# Side-chain edits in a nanobody against a bacterial DUF3791 protein

A small helical protein poses an awkward chemical problem: charged and nonpolar side chains lie close together on its helices and loops, and a binder must cover the nonpolar ones without stranding a charge. Here the target is a bacterial DUF3791 domain-containing protein, possibly a single domain of it, and the binder is a 124-residue nanobody. All structures and effects are computed, with none measured by experiment.

Target sequence: MNANPILLQKKYARVIEAFAQKAGLTLDNALDYFYHSEVYRLVREGVSDMHCMSDAYLADELMEEYQNG

Starting nanobody: QVQLQESGGGLVQPGGSLRLSCAASGRNFKYYDMGWFRQAPGKGREFVASITADGGSTDYTDSVKGRFTISRDNAKNTMYLQMNNLKPEDTATYYCARIDYSFSGGYGSVADHWGQGTQVTVSS

In silico complex, binder last:
């Protein structure tokens, strides 16, 4: 078992929850937005160290994307 | 990039304690979720414990809960693993790593960039 999907799922849940609070969204809407976002793509693909950044950093990036797009 | 150096391993009797340290270089340590992993001879590398960048959330594999405590000091760029009530099955090489959440290559994240590790031997 080379991957730890539980750590990944817990990471994404924390980021989505923080984003939902910032944006005033339901968790379902925040989840849907996150998985279609550029932030998610960058984390998934390991671009510019996004894949290693803290929950707060990623939630702030996601909020900035949400506000600009 | 971050460079990581494990230390604090040794030989200990069952029931004993050790404290591992993971010294990080580079300026972005405070932004990384970090973890401890271990590998016993003839086995795959397994997750032991993780801690979020701010120290606010931790996770442990079931076999070490209540015995091991992960912590970090971001001012010192250091992560720790306090290991109490050590058992022979804890014998392994212990590695620290930043948690890699990418799916590069189609797999979920665990950790990348493994160093030499620090040996923990629990011998009756």
């Amino acid at each position: 078992m080379n991957a730890n999907p539980i750590l990944l799922q817990k990471k994404y849940a924390r980021v989505i929850e923080a984003f939902a609070q910032k944006a005033g969204l339901t968790l379902d809407n925040a989840l849907d937005y996150f998985y279609h976002s550029e932030v998610y793509r960058l984390v998934r693909e390991g671009v510019s160290d996004m894949h290693c950044m803290s929950d707060a950093y990623l939630a702030d990036e996601l909020m900035e994307e949400y506000q600009n797009g | 990039q971050v460079q990581l150096q494990e230390s604090g391993g040794g030989l200990v009797q069952p029931g004993g304690s050790l404290r591992l340290s993971c010294a990080a270089s580079g300026r972005n340590f405070k932004y990384y979720d970090m973890g401890w992993f271990r590998q016993a001879p003839g086995k795959g590398r397994e997750f032991v414990a993780s801690i979020t960048a701010d120290g606010g959330s931790t996770d442990y594999t079931d076999s070490v809960k209540g015995r091991f405590t992960i912590s970090r000091d971001n001012a010192k760029n250091t992560m720790y693993l306090q290991m109490n009530n050590l058992k022979p099955e804890d014998t392994a090489t212990y590695y620290c790593a930043r948690i890699d959440y990418s799916f590069s290559g189609g797999y979920g994240s665990v950790a990348d960039h493994w160093g030499q590790g620090t040996q923990v031997t629990v011998s009756s």

Numbering is sequential along each chain and follows no antibody scheme. Each round edits the running best, initially the starting nanobody, which has no reliable modelled placement on the target.

## Round 1: Asp59 to Gln and Asp100 to Asn

The binder's Asp59 in CDR2 becomes Gln and Asp100 in CDR3 becomes Asn; neither has assignable contacts beforehand. Given these edits, the model would expect diminished binding. Two negative charges are gone, but the placement remains too uncertain to explain the loss, and the start is retained.

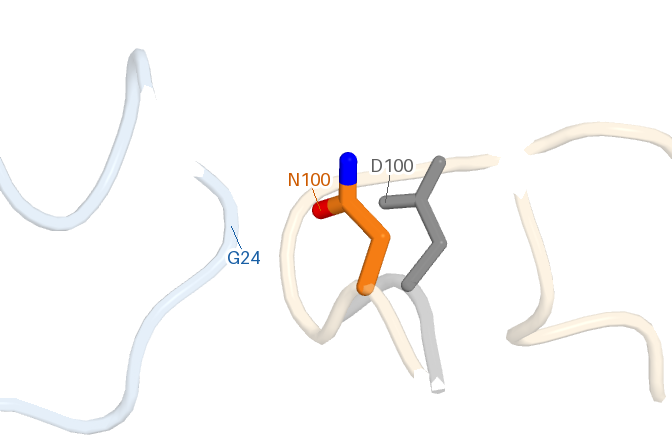
Asp100 to Asn near target Gly24, with the old binder laid onto the new pose; in close-ups, old side chains are gray, new ones orange and target residues blue. Each close-up shows one of several predicted models, with close polar atoms joined by dashes; the text follows the consensus of the predictions, so the two can differ.

## Round 2: Ser104 to Glu and Gly108 to Thr

In CDR3, Ser104 becomes Glu and Gly108 becomes Thr, again with no known partners. In this variant, the predicted interaction is weakened. The edits add a charge and restrict a flexible backbone, but no dependable pose shows whether either matters. Both are dropped.

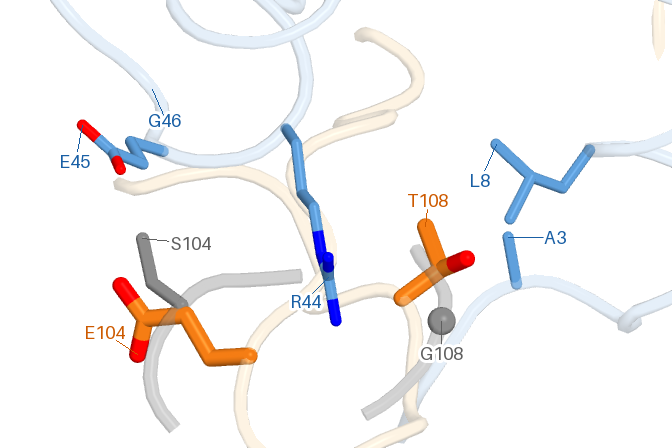
Ser104 to Glu and Gly108 to Thr, with target Ala3, Leu8, Arg44, Glu45 and Gly46.

## Round 3: Tyr101 to Glu and Gly108 to Pro

Tyr101 becomes Glu and Gly108 becomes Pro, at CDR3 positions whose contacts are undefined. With these edits made, predicted binding goes down. The variant is also poorly placed, so the cost cannot be traced to the lost ring or the stiffer loop. The start stands.

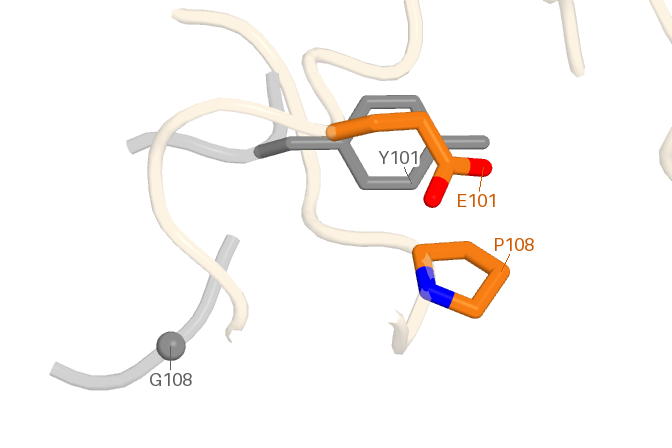
Tyr101 to Glu and Gly108 to Pro, with the old binder laid onto the new pose and no target residue near enough to draw.

## Round 4: Tyr101 to Leu and Ser102 to Ala

Tyr101 becomes Leu and its CDR3 neighbour Ser102 becomes Ala, neither having established contacts. The computed effect on binding is detrimental. Removing two hydroxyls and an aromatic ring yields no settled complex to interpret, and the pair is discarded.

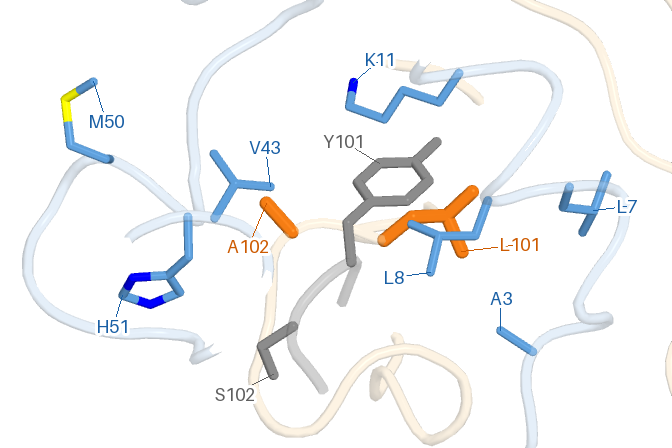
Tyr101 to Leu and Ser102 to Ala, with target residues including Leu7, Leu8, Lys11 and His51.

## Round 5: Ser102 to Met and Phe103 to Asp

Ser102 becomes Met and Phe103 becomes Asp, in the same unplaced stretch of CDR3. This variant is predicted to bind less tightly than the running best. Its position on the target is uncertain too, leaving the result unexplained and the start in place.

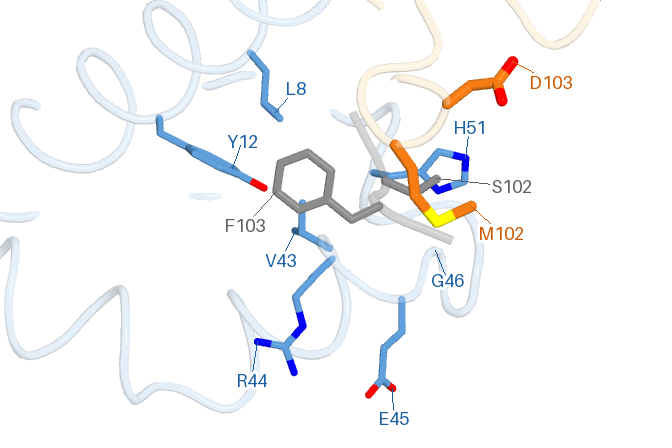
Ser102 to Met and Phe103 to Asp, with target residues including Tyr12, Arg44 and His51.

## Round 6: Tyr31 to Leu and Ser57 to Tyr

Tyr31 in CDR1 becomes Leu and Ser57 in CDR2 becomes Tyr, with no earlier contacts to go by. With these edits, the predicted affinity rises, and the pair is carried forward.

A credible pose now emerges. The binder's Leu31 rests against target Met53 and forms a backbone-to-backbone hydrogen bond with target Ser54, while the binder's Tyr57 lies against target Arg14. Leucine suits the nonpolar methionine, and an aromatic ring is a common partner for arginine, so either edit could contribute.

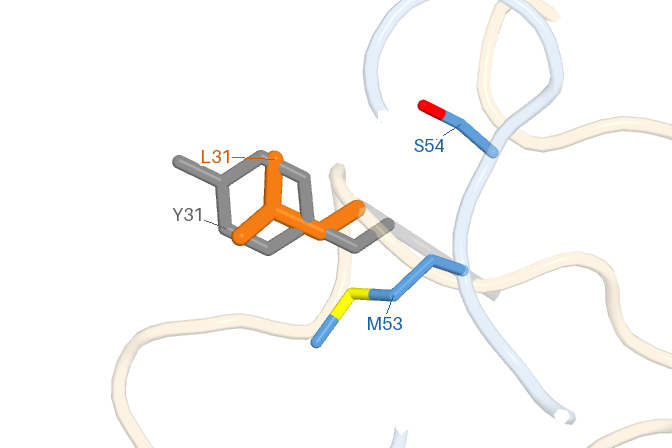
Tyr31 to Leu, with target Met53 and Ser54.

## Round 7: Tyr101 to Trp and Phe103 to Pro

In CDR3, Tyr101 becomes Trp and Phe103 becomes Pro. The tyrosine sits against target Leu8, Lys11 and His51, with a main-chain hydrogen bond to His51. The phenylalanine contacts target Arg44, and their backbones also share a hydrogen bond. Given these edits, the model would expect improved binding, and the variant becomes the running best.

Trp101 keeps the tyrosine's contacts, reaches target Leu7 and adds a hydrogen bond, involving backbone, to target Tyr12. Pro103, which has no amide hydrogen, loses the bond to Arg44 but nestles against both that residue and target Tyr40. Elsewhere, binder Asp33 loses a salt bridge to target Arg14, and binder Ser102 leaves target His51. Broader nonpolar coverage and a stiffer loop plausibly outweigh these losses, though the two edits cannot be credited separately.

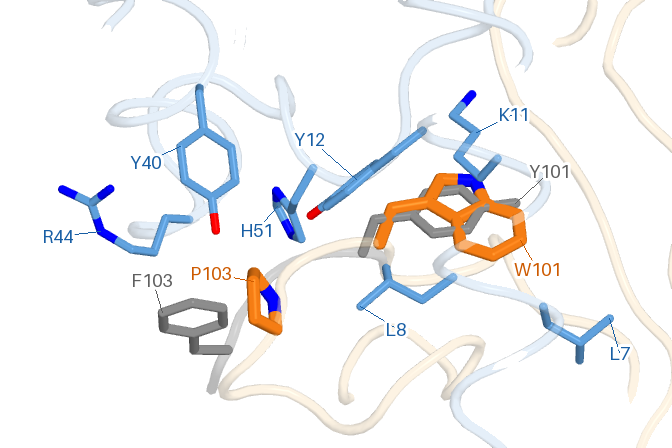
Tyr101 to Trp and Phe103 to Pro, with target Leu7, Leu8, Lys11, Tyr12, Tyr40, Arg44 and His51.

## Round 8: Tyr57 to Glu and Gly106 to Thr

The binder's Tyr57, lying against target Arg14, becomes Glu, and CDR3 Gly106, which grazes target Met1 and Ala3, becomes Thr. In this variant, the modelled interaction is strengthened, and both edits are kept.

Glu57 stays against Arg14 and gains a salt bridge to target Lys10, whereas Thr106 only brushes target Asn2. An acid beside two basic residues is the likelier source of the gain, although an effect of threonine on loop shape remains possible.

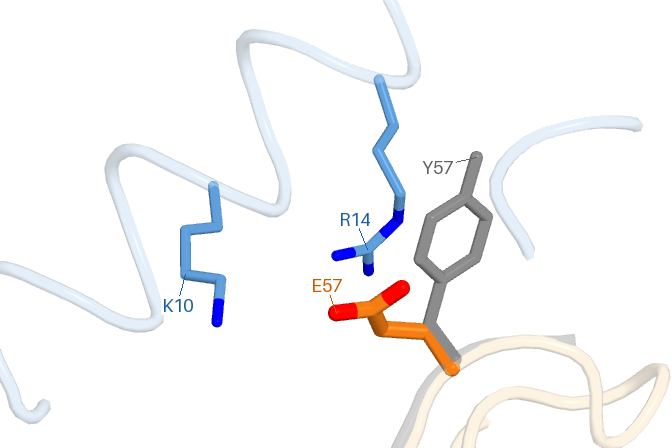
Tyr57 to Glu, with target Lys10 and Arg14.

## Round 9: Thr52 to Ser and Ser102 to Arg

CDR2 Thr52, in marginal contact with target Arg14, becomes Ser, and Ser102, which leans on target Arg44, becomes Arg. With these edits made, predicted binding goes down.

Ser52 has no lasting partner, and Arg102 touches target Arg44 and His51. A positive charge beside Arg44 may cost more than the extra contact returns, or the lost threonine methyl may matter. The round 8 design remains the running best.

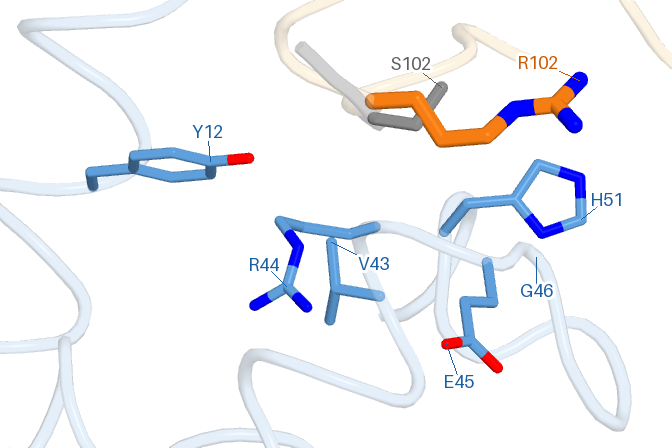
Ser102 to Arg, with target residues including Arg44, Glu45 and His51.

## Round 10: Ile99 to Phe and Ser109 to Asp

In CDR3, Ile99, which skims target His51 and Cys52, becomes Phe, and Ser109, which has no consistent partner, becomes Asp. The computed effect on binding is strongly detrimental, and neither edit is kept.

Phe99 meets target Leu7, while Asp109 stays unengaged. Binder Leu31 even regains contact with target Met53, and binder Tyr32 hydrogen-bonds to target Asp49. These contacts do not explain the loss.

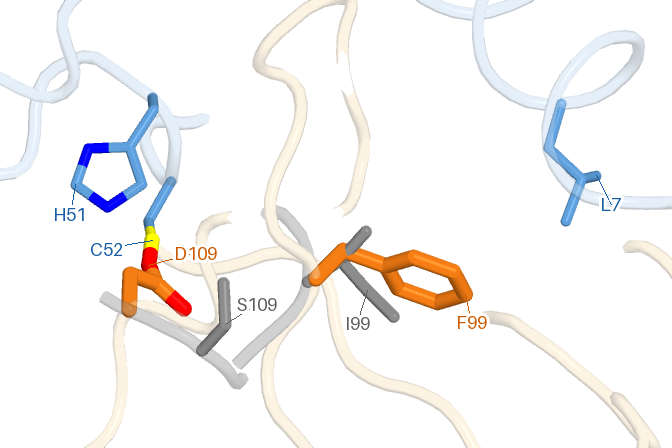
Ile99 to Phe and Ser109 to Asp, with target Leu7, His51 and Cys52.

## Round 11: Pro103 to Leu and Ala111 to Ser

Pro103, seated against target Tyr40 and Arg44, becomes Leu, and CDR3 Ala111, lightly touching target Asp49, becomes Ser. This variant is predicted to bind far less tightly than the running best and is set aside.

Leu103 contacts Arg44 and restores the backbone hydrogen bond to it, but misses Tyr40. Binder Ser102 also slips off Arg44, and Ser111 makes no steady contact. The proline's fit or rigidity may be worth more than the recovered bond.

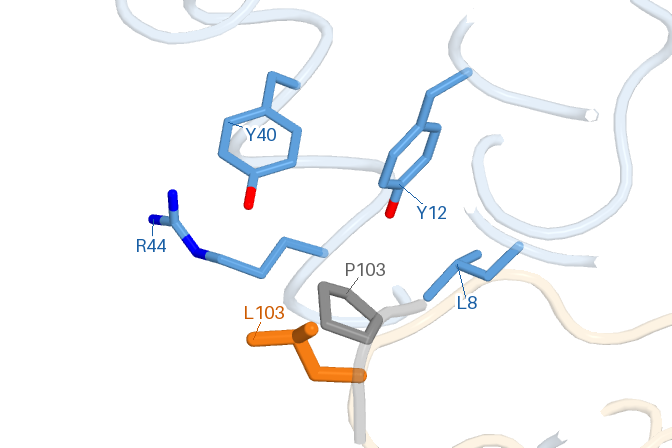
Pro103 to Leu, with target Leu8, Tyr12, Tyr40 and Arg44.

## Round 12: Ser102 to Thr and Pro103 to Phe

Ser102, beside target Arg44, becomes Thr, and Pro103, against target Tyr40 and Arg44, reverts to Phe. With these edits, the predicted affinity falls sharply, and the running best is unchanged.

The model no longer places the binder reliably. Phe103 was compatible with a defined pose in round 6, so the branched threonine, or its combination with the lost proline, may be responsible.

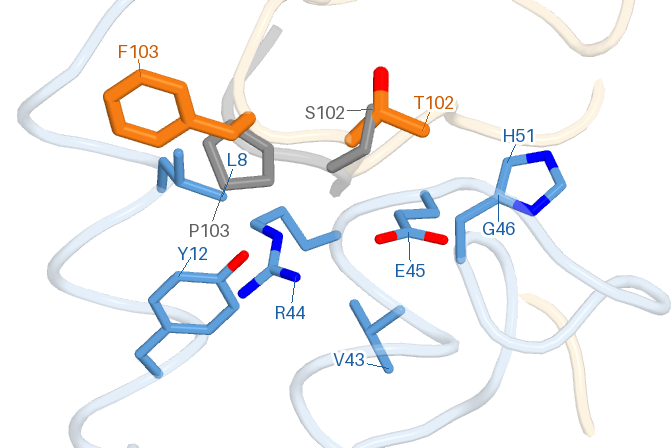
Ser102 to Thr and Pro103 to Phe, with target residues including Tyr12, Arg44 and His51.

## Round 13: Pro103 to Ile and Gly105 to Asn

Pro103, again starting against target Tyr40 and Arg44, becomes Ile, and CDR3 Gly105, which brushes target Met1, Asn2 and Ala3, becomes Asn. Given these edits, the model would expect greatly diminished binding, so neither is retained.

Like leucine, Ile103 contacts Arg44 and bonds to its backbone without reaching Tyr40, and Asn105 finds no stable partner. Binder Trp101 loses its bond to target Tyr12, binder Ser102 shifts from Arg44 to target His51, and binder Leu31 picks up target Met53. The pattern suggests that proline holds its neighbours in position, though losing the glycine may also disturb the loop.

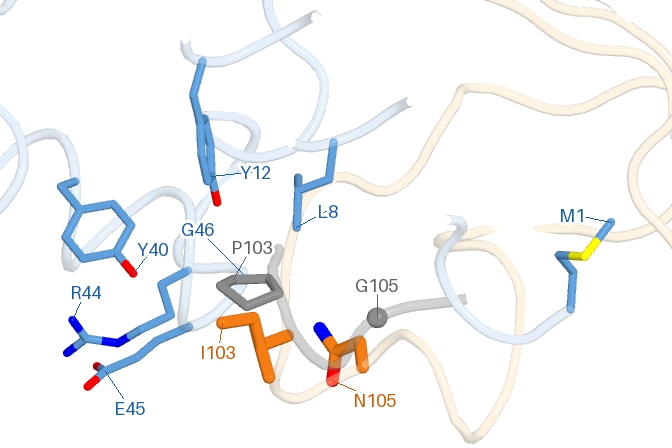
Pro103 to Ile and Gly105 to Asn, with target residues including Met1, Tyr12, Tyr40 and Arg44.

## Round 14: Glu57 to Gln and Ser102 to Trp

Glu57, which pairs with target Lys10 and touches Arg14, becomes Gln, and Ser102, next to target Arg44, becomes Trp. In this variant, the predicted interaction is much weakened, and both edits are dropped.

No trustworthy pose remains. Glutamine cannot form the salt bridge and tryptophan may crowd the loop, so either could be the cause.

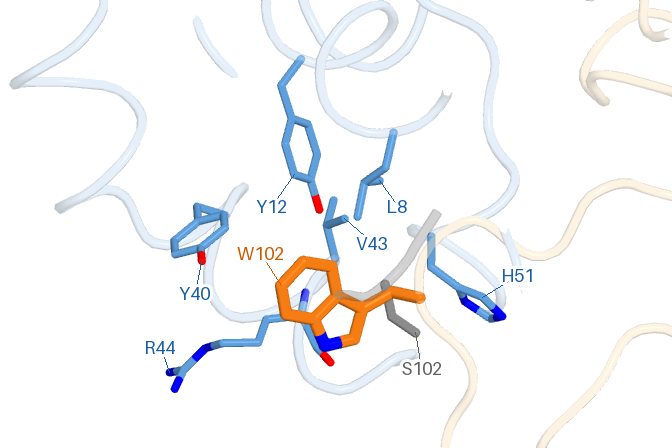
Ser102 to Trp, with target residues including Tyr40, Val43, Arg44 and His51.

## Round 15: Ser102 to Ile and Thr106 to Gly

Ser102, in contact with target Arg44, becomes Ile, and Thr106, at the fringe of target Asn2, reverts to Gly. With these edits made, predicted binding goes down steeply, leaving the running best as it is.

The placement again becomes uncertain. Gly106 was present in the well-defined complexes of rounds 6 and 7, which points tentatively to the branched isoleucine.

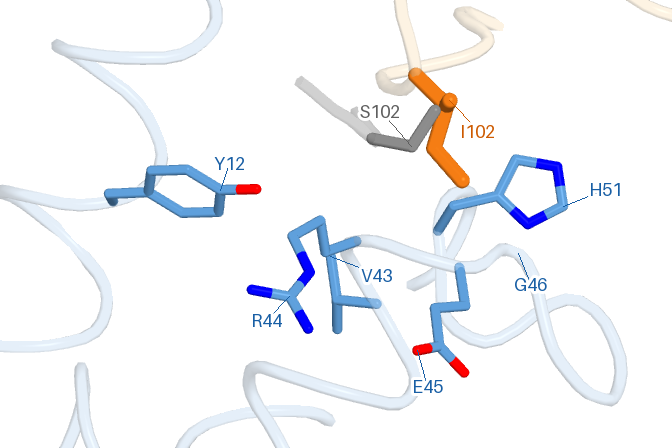
Ser102 to Ile, with target residues including Val43, Arg44 and His51.

## Round 16: Asp33 to Glu and Val110 to Ile

CDR1 Asp33, which by now forms a salt bridge with target Lys11 and lies near the like-charged target Asp55, becomes Glu. CDR3 Val110, with no regular contact, becomes Ile. The computed effect on binding is severely detrimental, and the pair is discarded.

Each edit adds just one carbon, yet the pose becomes unreliable. A longer acid might overshoot Lys11 or approach Asp55, but there are no new contacts to confirm this.

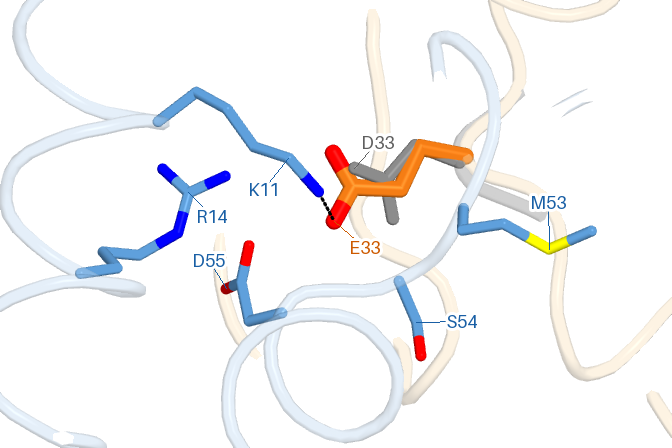
Asp33 to Glu, with target Lys11, Arg14, Met53, Ser54 and Asp55.

## The resulting design

The best design overall comes from round 8 and differs from the start by Leu31, Glu57, Trp101, Pro103 and Thr106. It is predicted to bind far better than the start, with moderate confidence in the interface.

Final nanobody: QVQLQESGGGLVQPGGSLRLSCAASGRNFKLYDMGWFRQAPGKGREFVASITADGGETDYTDSVKGRFTISRDNAKNTMYLQMNNLKPEDTATYYCARIDWSPSGTYGSVADHWGQGTQVTVSS

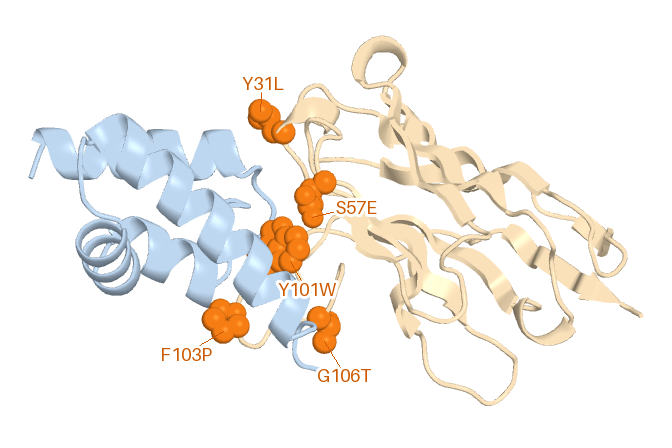
The whole final complex, with the target pale blue, the binder pale orange and side chains that differ from the start as orange spheres.

## What the target asks of a binder

The predictions favor a large aromatic at binder position 101, spanning target Leu7, Leu8, Lys11 and His51, followed by a small serine against target Arg44 and a proline against target Tyr40 and Arg44. They also favor acids facing the target's lysines: binder Glu57 and Asp59 pair with Lys10, and the short Asp33 with Lys11. Binder Arg98 supplies the opposite charge for target Asp49.

Around this core, binder Leu31 bonds through its backbone to target Ser54 and finally rests on target Tyr57, while binder Tyr32 covers target Cys52 and Met53. Binder Phe47, Ala53, Asp100 and Tyr107 add contacts with target Leu7, Ser54, His51 and Asn4, respectively.

The predictions disfavor bulky, branched or positive side chains at binder position 102, replacing Pro103, neutralizing Glu57 and lengthening Asp33. Because every edit was tested with a partner, each of these preferences is an inference, best supported at positions 102 and 103, where several variants agree.